Editing a Minibinder Against a Rhodospirillales Response Regulator

The target is a response regulator from Rhodospirillales, possibly a single domain of it.

Target sequence: MIDAPVKRVLVIDDDQGFRDFARDAALSQGWAVETAANGQGGCTAFTRFKPDVVVLDIVMPEMDGFEVLRWFAQSGAVAKFIVLTGYNPDYANAAEKLGGAMGLNQVQMLTKPVRLATLVAAIAG

Starting binder: SESESERKRRELRELLEILIRILAEYAARRGDESAERLVEIFLEVFEKNGMSREKAIEEMTELLKAQ

Predicted structure:
């Protein structure tokens, strides 16, 4: 007998508080989770960890989340992307639509602050 | 009902409108060079989806004039 596959979640966000929050949320659901503090680390972790879901902060101080999203699309990544920001929500909306147009077939935006239940539902869905 | 071609065109125009809304703030926040890189990413996507660079620039100009 086989249970539903365990979700593998990669969280790419420069804010340690959010990374810790998202890690705890994923662990509470029994999901595997890795975190990365920047886009370069996120791209490296993606290749090694092979996540089912990527949570990406679009607005990061040292690396453009749009460029990270482009990298995922060009690499043929097959995962659900949750794009979010604690800044102008038009950035997350832009990333959602751009990601879809680039061929990422599951891109969903969220806005910070995000409740635990909302984040869990987006990852599970 | 909307055809596939009409839907794709509408979706690309929506993407252009979003770009226009964020571009000035993005440039102010990240610098002109980063803003140019963002525009290039959008143009690549438009071209992949059947909107030439020339047409996309024309549409952006038209949207800016509509203010």
């Amino acid at each position: 007998m086989i249970d539903a596959p365990v979700k593998r979640v990669l969280v790419i966000d420069d804010d340690q508080g959010f990374r810790d929050f998202a890690r705890d949320a994923a662990l509470s659901q029994g999901w595997a989770v890795e975190t990365a503090a920047n886009g370069q680390g996120g791209c490296t972790a993606f290749t090694r960890f092979k996540p089912d879901v990527v949570v990406l902060d679009i607005v990061m101080p040292e690396m453009d989340g749009f460029e990270v999203l482009r990298w995922f699309a060009q690499s043929g990544a097959v995962a659900k992307f949750i794009v979010l920001t604690g800044y102008n929500p038009d950035y997350a909306n832009a990333a959602e639509k751009l990601g879809g147009a680039m061929g990422l077939n599951q891109v969903q935006m969220l806005t910070k602050p995000v409740r635990l239940a909302t984040l869990v539902a987006a990852i599970a869905g | 009902s909307e055809s596939e071609s009409e839907r794709k065109r509408r979706e690309l125009r929506e993407l252009l409108e979003i770009l226009i809304r964020i571009l000035a703030e993005y440039a102010a926040r990240r610098g002109d060079e980063s803003a140019e890189r963002l525009v290039e990413i959008f143009l690549e996507v438009f071209e992949k989806n059947g909107m030439s660079r020339e047409k996309a620039i024309e549409e952006m100009t038209e949207l800016l004039k509509a203010q």

Every structure and binding outcome here comes from prediction, not measurement.

Problem. Can I change the starting binder's tyrosine 26 to lysine and arginine 30 to asparagine without worrying about losing binding?

Solution. No, binding likely drops. Tyr26 hydrogen-bonds to the target's Asp64 and rests against Phe66 and Tyr91, while Arg30 bonds to the target's Met60 backbone. The mutant has no reliable placement, perhaps because lysine lacks the ring and asparagine the reach. The starting binder remains the working design.

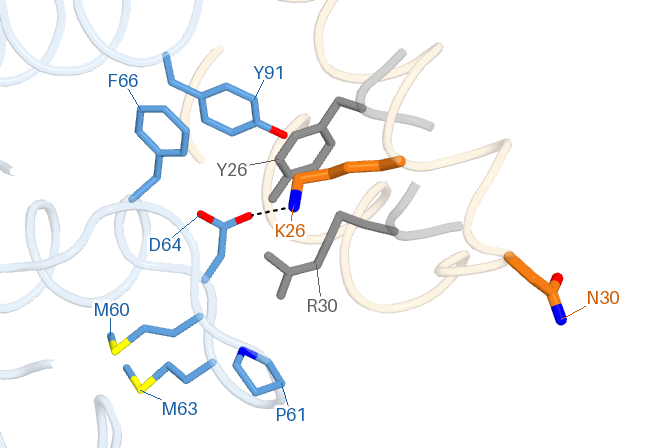
Tyrosine 26 to lysine and arginine 30 to asparagine, with old side chains gray, new ones orange, and target residues including Met60, Asp64, Phe66 and Tyr91 blue. Here and below, any dashes link polar atoms that lie close in one sampled model; the text follows the consensus of the predictions, so the two can differ.

Problem. Suppose we change isoleucine 22 to phenylalanine, arginine 29 to valine, arginine 37 to asparagine and asparagine 49 to isoleucine. What happens to binding?

Solution. It probably weakens sharply, with no dependable bound structure. Asparagine cannot keep Arg37's salt bridge to the target's Glu67, and phenylalanine may crowd the target's Asp90 and Tyr91, but no single edit can be blamed.

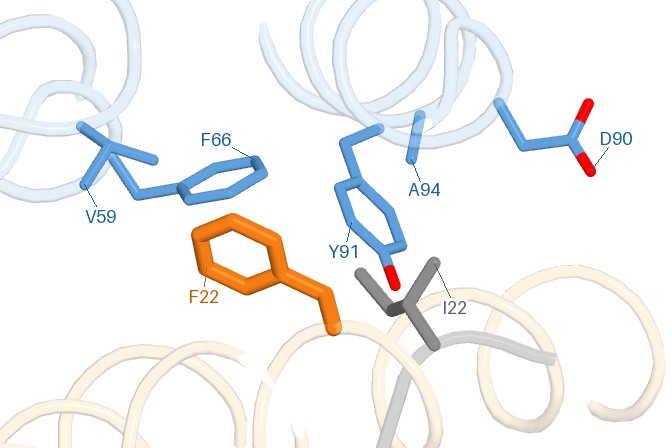
Isoleucine 22 to phenylalanine near the target's Phe66, Asp90 and Tyr91.

Problem. Say we change isoleucine 41 to tyrosine. Gain, loss, or no real change?

Solution. A predicted loss. Ile41, on the binder's second helix, lies against the target's Glu67 and Arg70. The mutant's placement is uncertain, and a broad, rigid ring may not fit there.

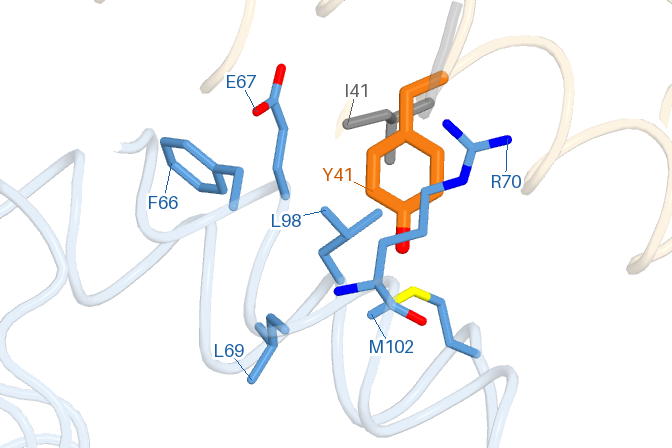
Isoleucine 41 to tyrosine near the target's Phe66, Glu67 and Arg70.

Problem. Does the valine 45 to alanine mutant bind more tightly than the working design?

Solution. Yes, it is predicted to. Valine presses against the target's Leu98, Ala101 and Met102, which alanine only grazes. Less bulk may let the binder's second helix settle more comfortably. This mutant becomes the working design.

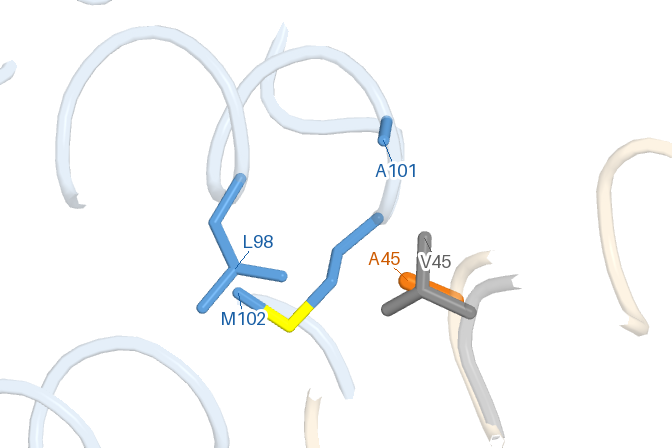
Valine 45 to alanine beside the target's Leu98, Ala101 and Met102.

Problem. Can I order phenylalanine 42 to tyrosine without risking binding?

Solution. No, binding likely falls. Either ring rests on the target's Leu98, and the binder's Arg29 gains contact with the target's Val59, so the contacts do not explain the decline. The working design keeps Phe42.

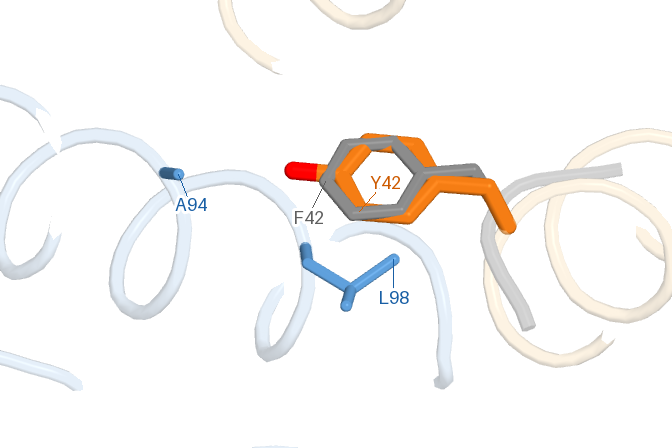
Phenylalanine 42 to tyrosine beside the target's Ala94 and Leu98.

Problem. Suppose we introduce arginine 21 to lysine, arginine 37 to tyrosine, leucine 38 to proline and alanine 45 to arginine. How does binding respond?

Solution. It probably becomes much weaker, and no convincing complex emerges. Proline may disrupt the helix where Leu38 meets the target's Phe66, tyrosine gives up the salt bridge to the target's Glu67, and arginine puts bulk where trimming helped. Any of these could contribute.

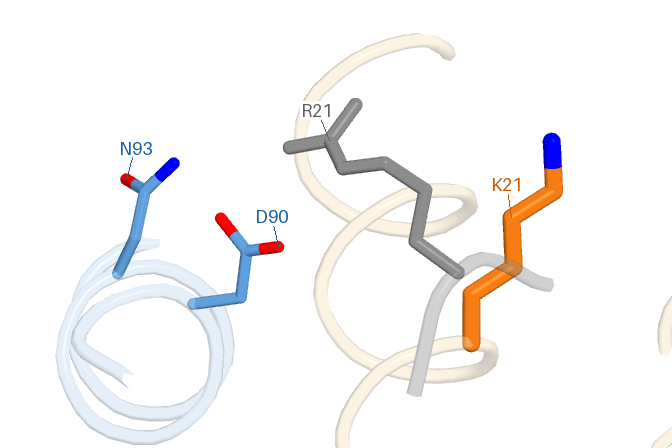
Arginine 21 to lysine, overlaid on the earlier pose, near the target's Asp90 and Asn93.

Problem. Say we combine phenylalanine 42 to tyrosine with alanine 56 to phenylalanine. Gain, loss, or no real change?

Solution. A large predicted loss, without a trustworthy pose. The decline exceeds that of Tyr42 alone. Ala56, on the binder's third helix, has no steady target contact, so a ring there may disturb the binder's own packing.

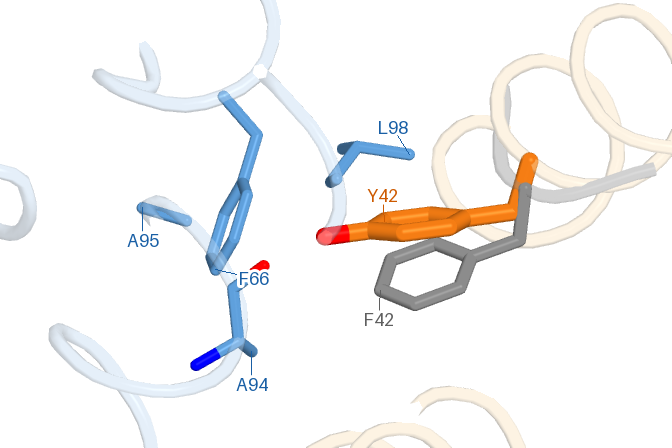
Phenylalanine 42 to tyrosine, overlaid on the earlier pose, near the target's Phe66, Ala94 and Leu98.

Problem. Does a mutant with leucine 15 to alanine, arginine 29 to asparagine, arginine 37 to glutamine and asparagine 49 to leucine bind more tightly than the working design?

Solution. No, far less tightly by prediction, with its placement unresolved. Likely costs include Leu15's packing on the target's Lys97 and Leu98, Arg37's salt bridge, and Asn49's hydrogen bond to the target's Ala101 backbone.

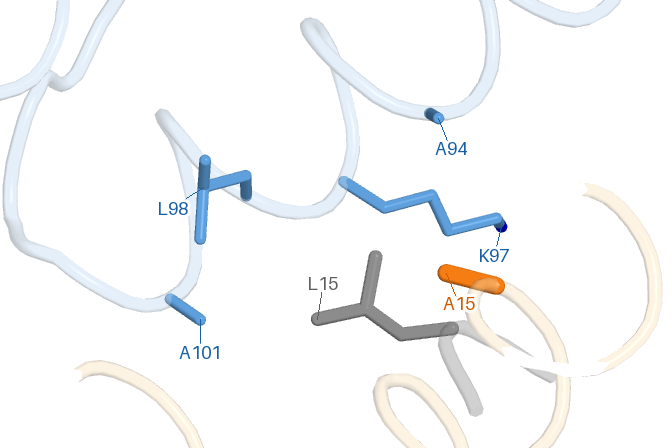
Leucine 15 to alanine near the target's Lys97 and Leu98.

Problem. Can I safely order isoleucine 18 to tyrosine, glutamate 25 to aspartate, phenylalanine 42 to histidine and lysine 48 to aspartate?

Solution. No, binding likely drops steeply, and no pose is credible. Tyrosine may be too large where Ile18 meets the target's Ala94 and Lys97, and aspartate cannot donate Lys48's hydrogen bond to the target's Met102 backbone. The individual effects remain unknown.

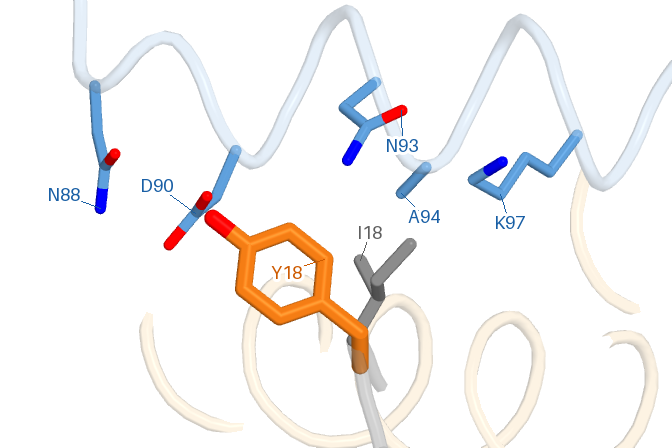
Isoleucine 18 to tyrosine, overlaid on the earlier pose, near the target's Asp90, Ala94 and Lys97.

Problem. Suppose we change leucine 64 to isoleucine. What happens to binding?

Solution. Probably little change at all. This position on the binder's third helix makes no lasting target contact with either side chain. The edit is not kept.

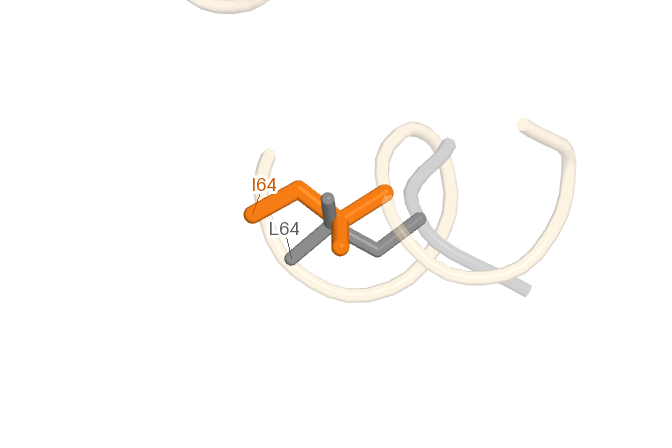
Leucine 64 to isoleucine, with no target residue close enough to draw.

Problem. Say we engineer in lysine 48 to glutamate. Gain, loss, or no real change?

Solution. A predicted loss. Lysine hydrogen-bonds to the target's Met102 backbone, whereas glutamate merely brushes Ala101 and Met102. Backbone oxygens at the end of this target helix plausibly prefer a positive donor to an acid.

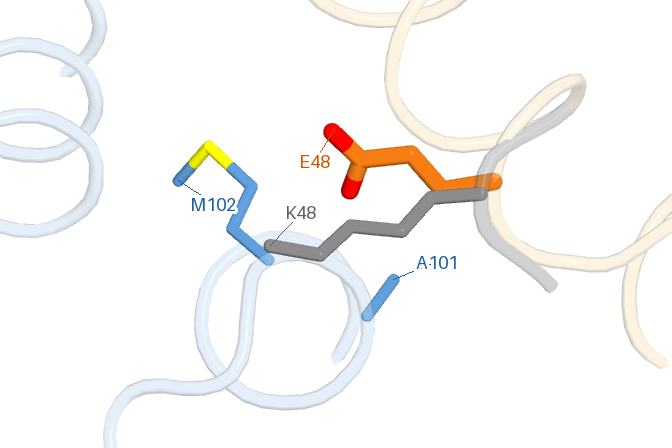
Lysine 48 to glutamate beside the target's Ala101 and Met102.

Problem. Does the glutamate 25 to tyrosine mutant bind more tightly than the working design?

Solution. No, less tightly in the prediction. Glu25 hydrogen-bonds to the target's Tyr87, while tyrosine leans on Tyr91 instead. The binder's Ile18 also shifts from the target's Lys97 to Asp90. Ring packing apparently does not repay the lost bond.

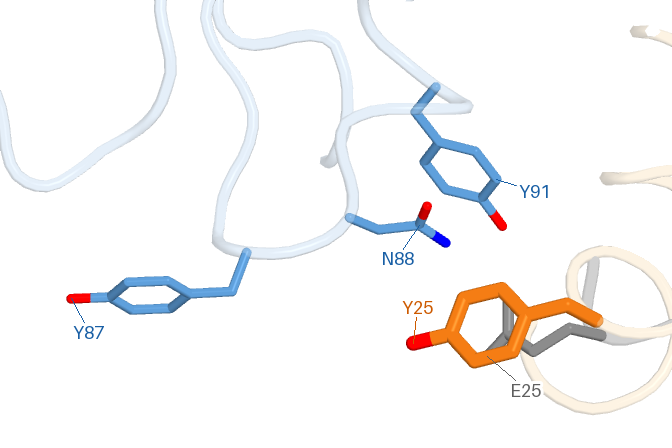
Glutamate 25 to tyrosine near the target's Tyr87, Asn88 and Tyr91.

Problem. Can I order asparagine 49 to aspartate without worrying about binding?

Solution. No, binding likely falls a long way, and the mutant cannot be placed reliably. Asn49 hydrogen-bonds to the target's Ala101 backbone. Aspartate has nearly the same shape, but probably sets a negative charge against a backbone oxygen that needs a donor.

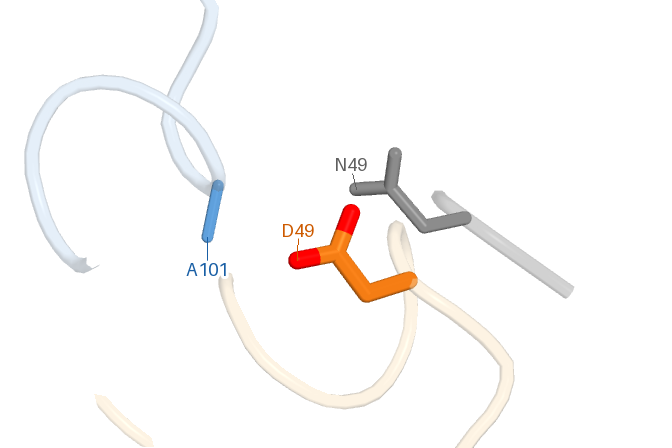
Asparagine 49 to aspartate beside the target's Ala101.

Problem. Suppose we introduce glutamate 25 to aspartate, arginine 30 to lysine, isoleucine 41 to methionine and lysine 48 to arginine. What happens to binding?

Solution. It likely improves. Asp25 keeps the bond to the target's Tyr87 and adds one to Tyr91. Flexible Met41 reaches the target's Phe66 as well as Glu67 and Arg70. Lys30 retains the bond to the target's Met60 backbone, and Arg48 lies against its Met102. No edit earns the credit alone, and all four enter the working design.

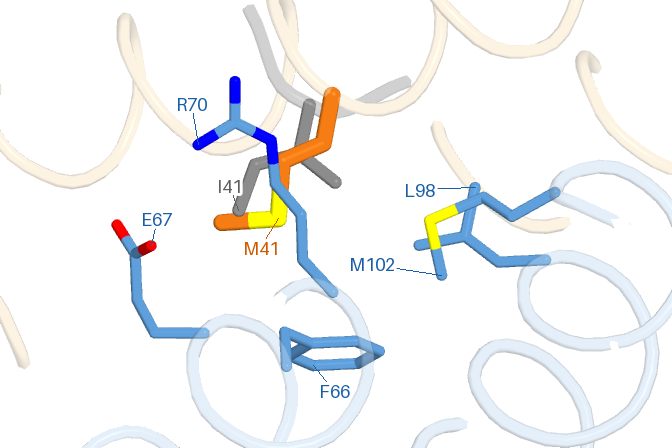
Isoleucine 41 to methionine near the target's Phe66, Glu67, Arg70 and Leu98.

Problem. Say we pair arginine 21 to threonine with lysine 30 to methionine. Gain, loss, or no real change?

Solution. No real change is predicted. Thr21 touches the target's Asp90 without arginine's salt bridge, and Met30 loses the bond to the target's Met60, only skimming Asp64. These polar contacts seem dispensable here, but neither edit is kept.

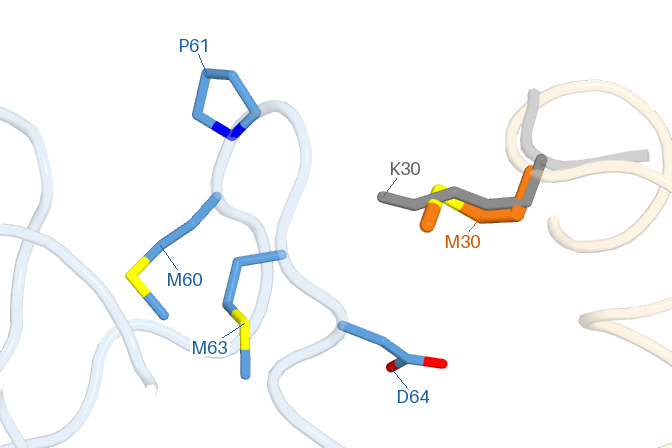
Lysine 30 to methionine near the target's Met60, Pro61 and Asp64.

Problem. Does a mutant with glutamate 36 to lysine and phenylalanine 42 to tyrosine bind more tightly than the working design?

Solution. Yes, it is expected to. Position 36 has no steady target contact before or after, and Tyr42 loosens its hold on the target's Leu98. Elsewhere, the binder's Glu14 gains a salt bridge to the target's Lys97, Leu15 meets Ala94, and Lys30 bonds to Pro61's backbone, suggesting a subtle repositioning. Tyr42 alone hurt an earlier design, so its effect may depend on context, or Lys36 may outweigh it. Both edits join the working design.

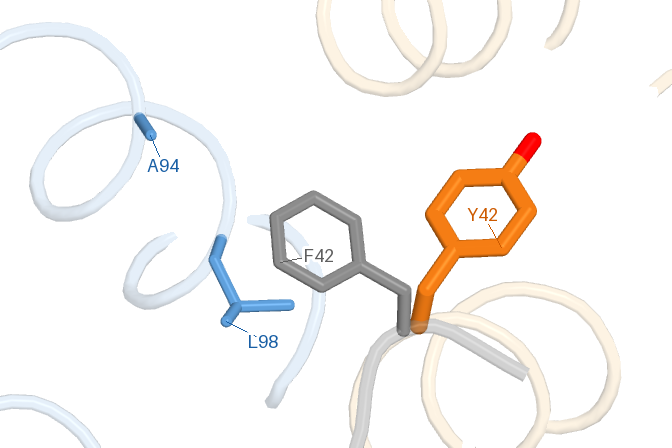
Phenylalanine 42 to tyrosine beside the target's Ala94 and Leu98.

Problem. Can I order leucine 15 to phenylalanine with aspartate 25 to serine and keep binding?

Solution. No, a severe drop is likely, with no believable pose. Phenylalanine may overfill Leu15's space against the target's Ala94, Lys97 and Leu98, and serine may not reach the target's Tyr87 and Tyr91.

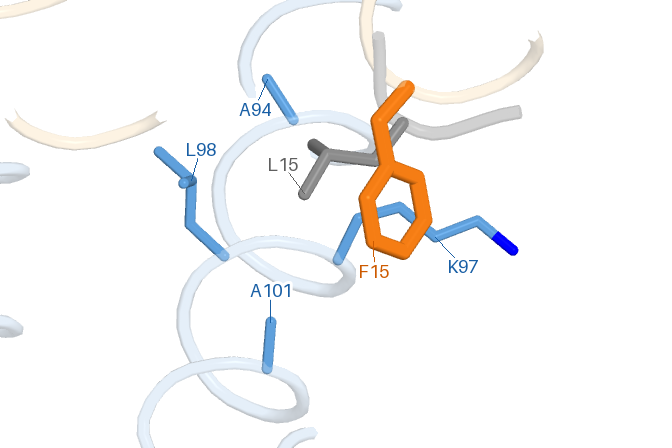
Leucine 15 to phenylalanine near the target's Ala94, Lys97 and Leu98.

Problem. Suppose we change leucine 19 to isoleucine, tyrosine 26 to histidine, serine 34 to proline and methionine 41 to leucine. What becomes of binding?

Solution. It probably weakens greatly, leaving the complex uncertain. Histidine may miss Tyr26's bond to the target's Asp64, leucine may lack Met41's reach toward the target's Phe66 and Leu98, and proline may strain the helix. Their effects cannot be separated.

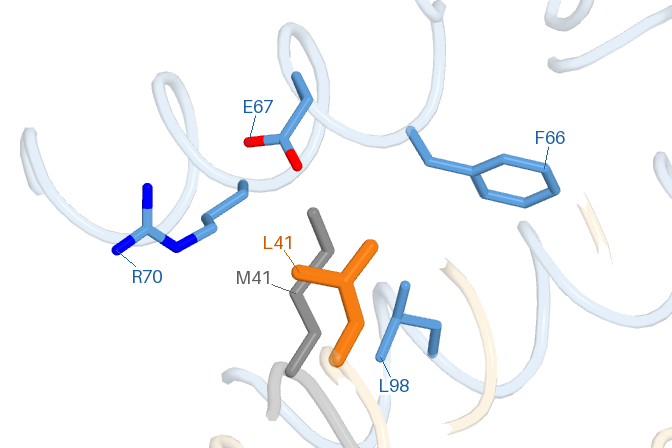
Methionine 41 to leucine near the target's Phe66, Glu67, Arg70 and Leu98.

The best design overall carries Asp25, Lys30, Lys36, Met41, Tyr42, Ala45 and Arg48. It is predicted to bind far better than the starting binder, with a confidently modelled interface.

Final binder: SESESERKRRELRELLEILIRILADYAARKGDESAKRLVEMYLEAFERNGMSREKAIEEMTELLKAQ

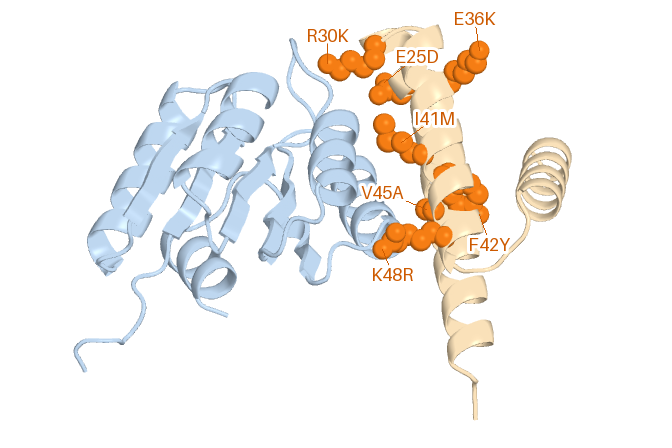
The final complex, with the target pale blue, the binder pale orange and side chains that differ from the start as orange spheres.

The predictions favor moderate nonpolar side chains at binder positions 15, 18, 22 and 38, covering the target's Phe66, Tyr91, Ala94 and Leu98, with a flexible methionine at 41 and a small alanine at 45. Around these, they favor an acid at 25 for the target's Tyr87 and Tyr91, tyrosine at 26 for its Asp64, and hydrogen-bond donors at 48 and 49 for its Met102 and Ala101 backbone. The binder's Glu14, Arg37 and Glu44 pair with the target's Lys97, Glu67 and Arg70, though none is tested alone. Positions 21 and 30 appear more forgiving.

The clearest things to avoid, by prediction, are acids at 48 or 49 and tyrosine at 25 or 41. New rings at 15, 18, 22 or 56 and prolines in the second helix are also suspect, although they appear only alongside other edits.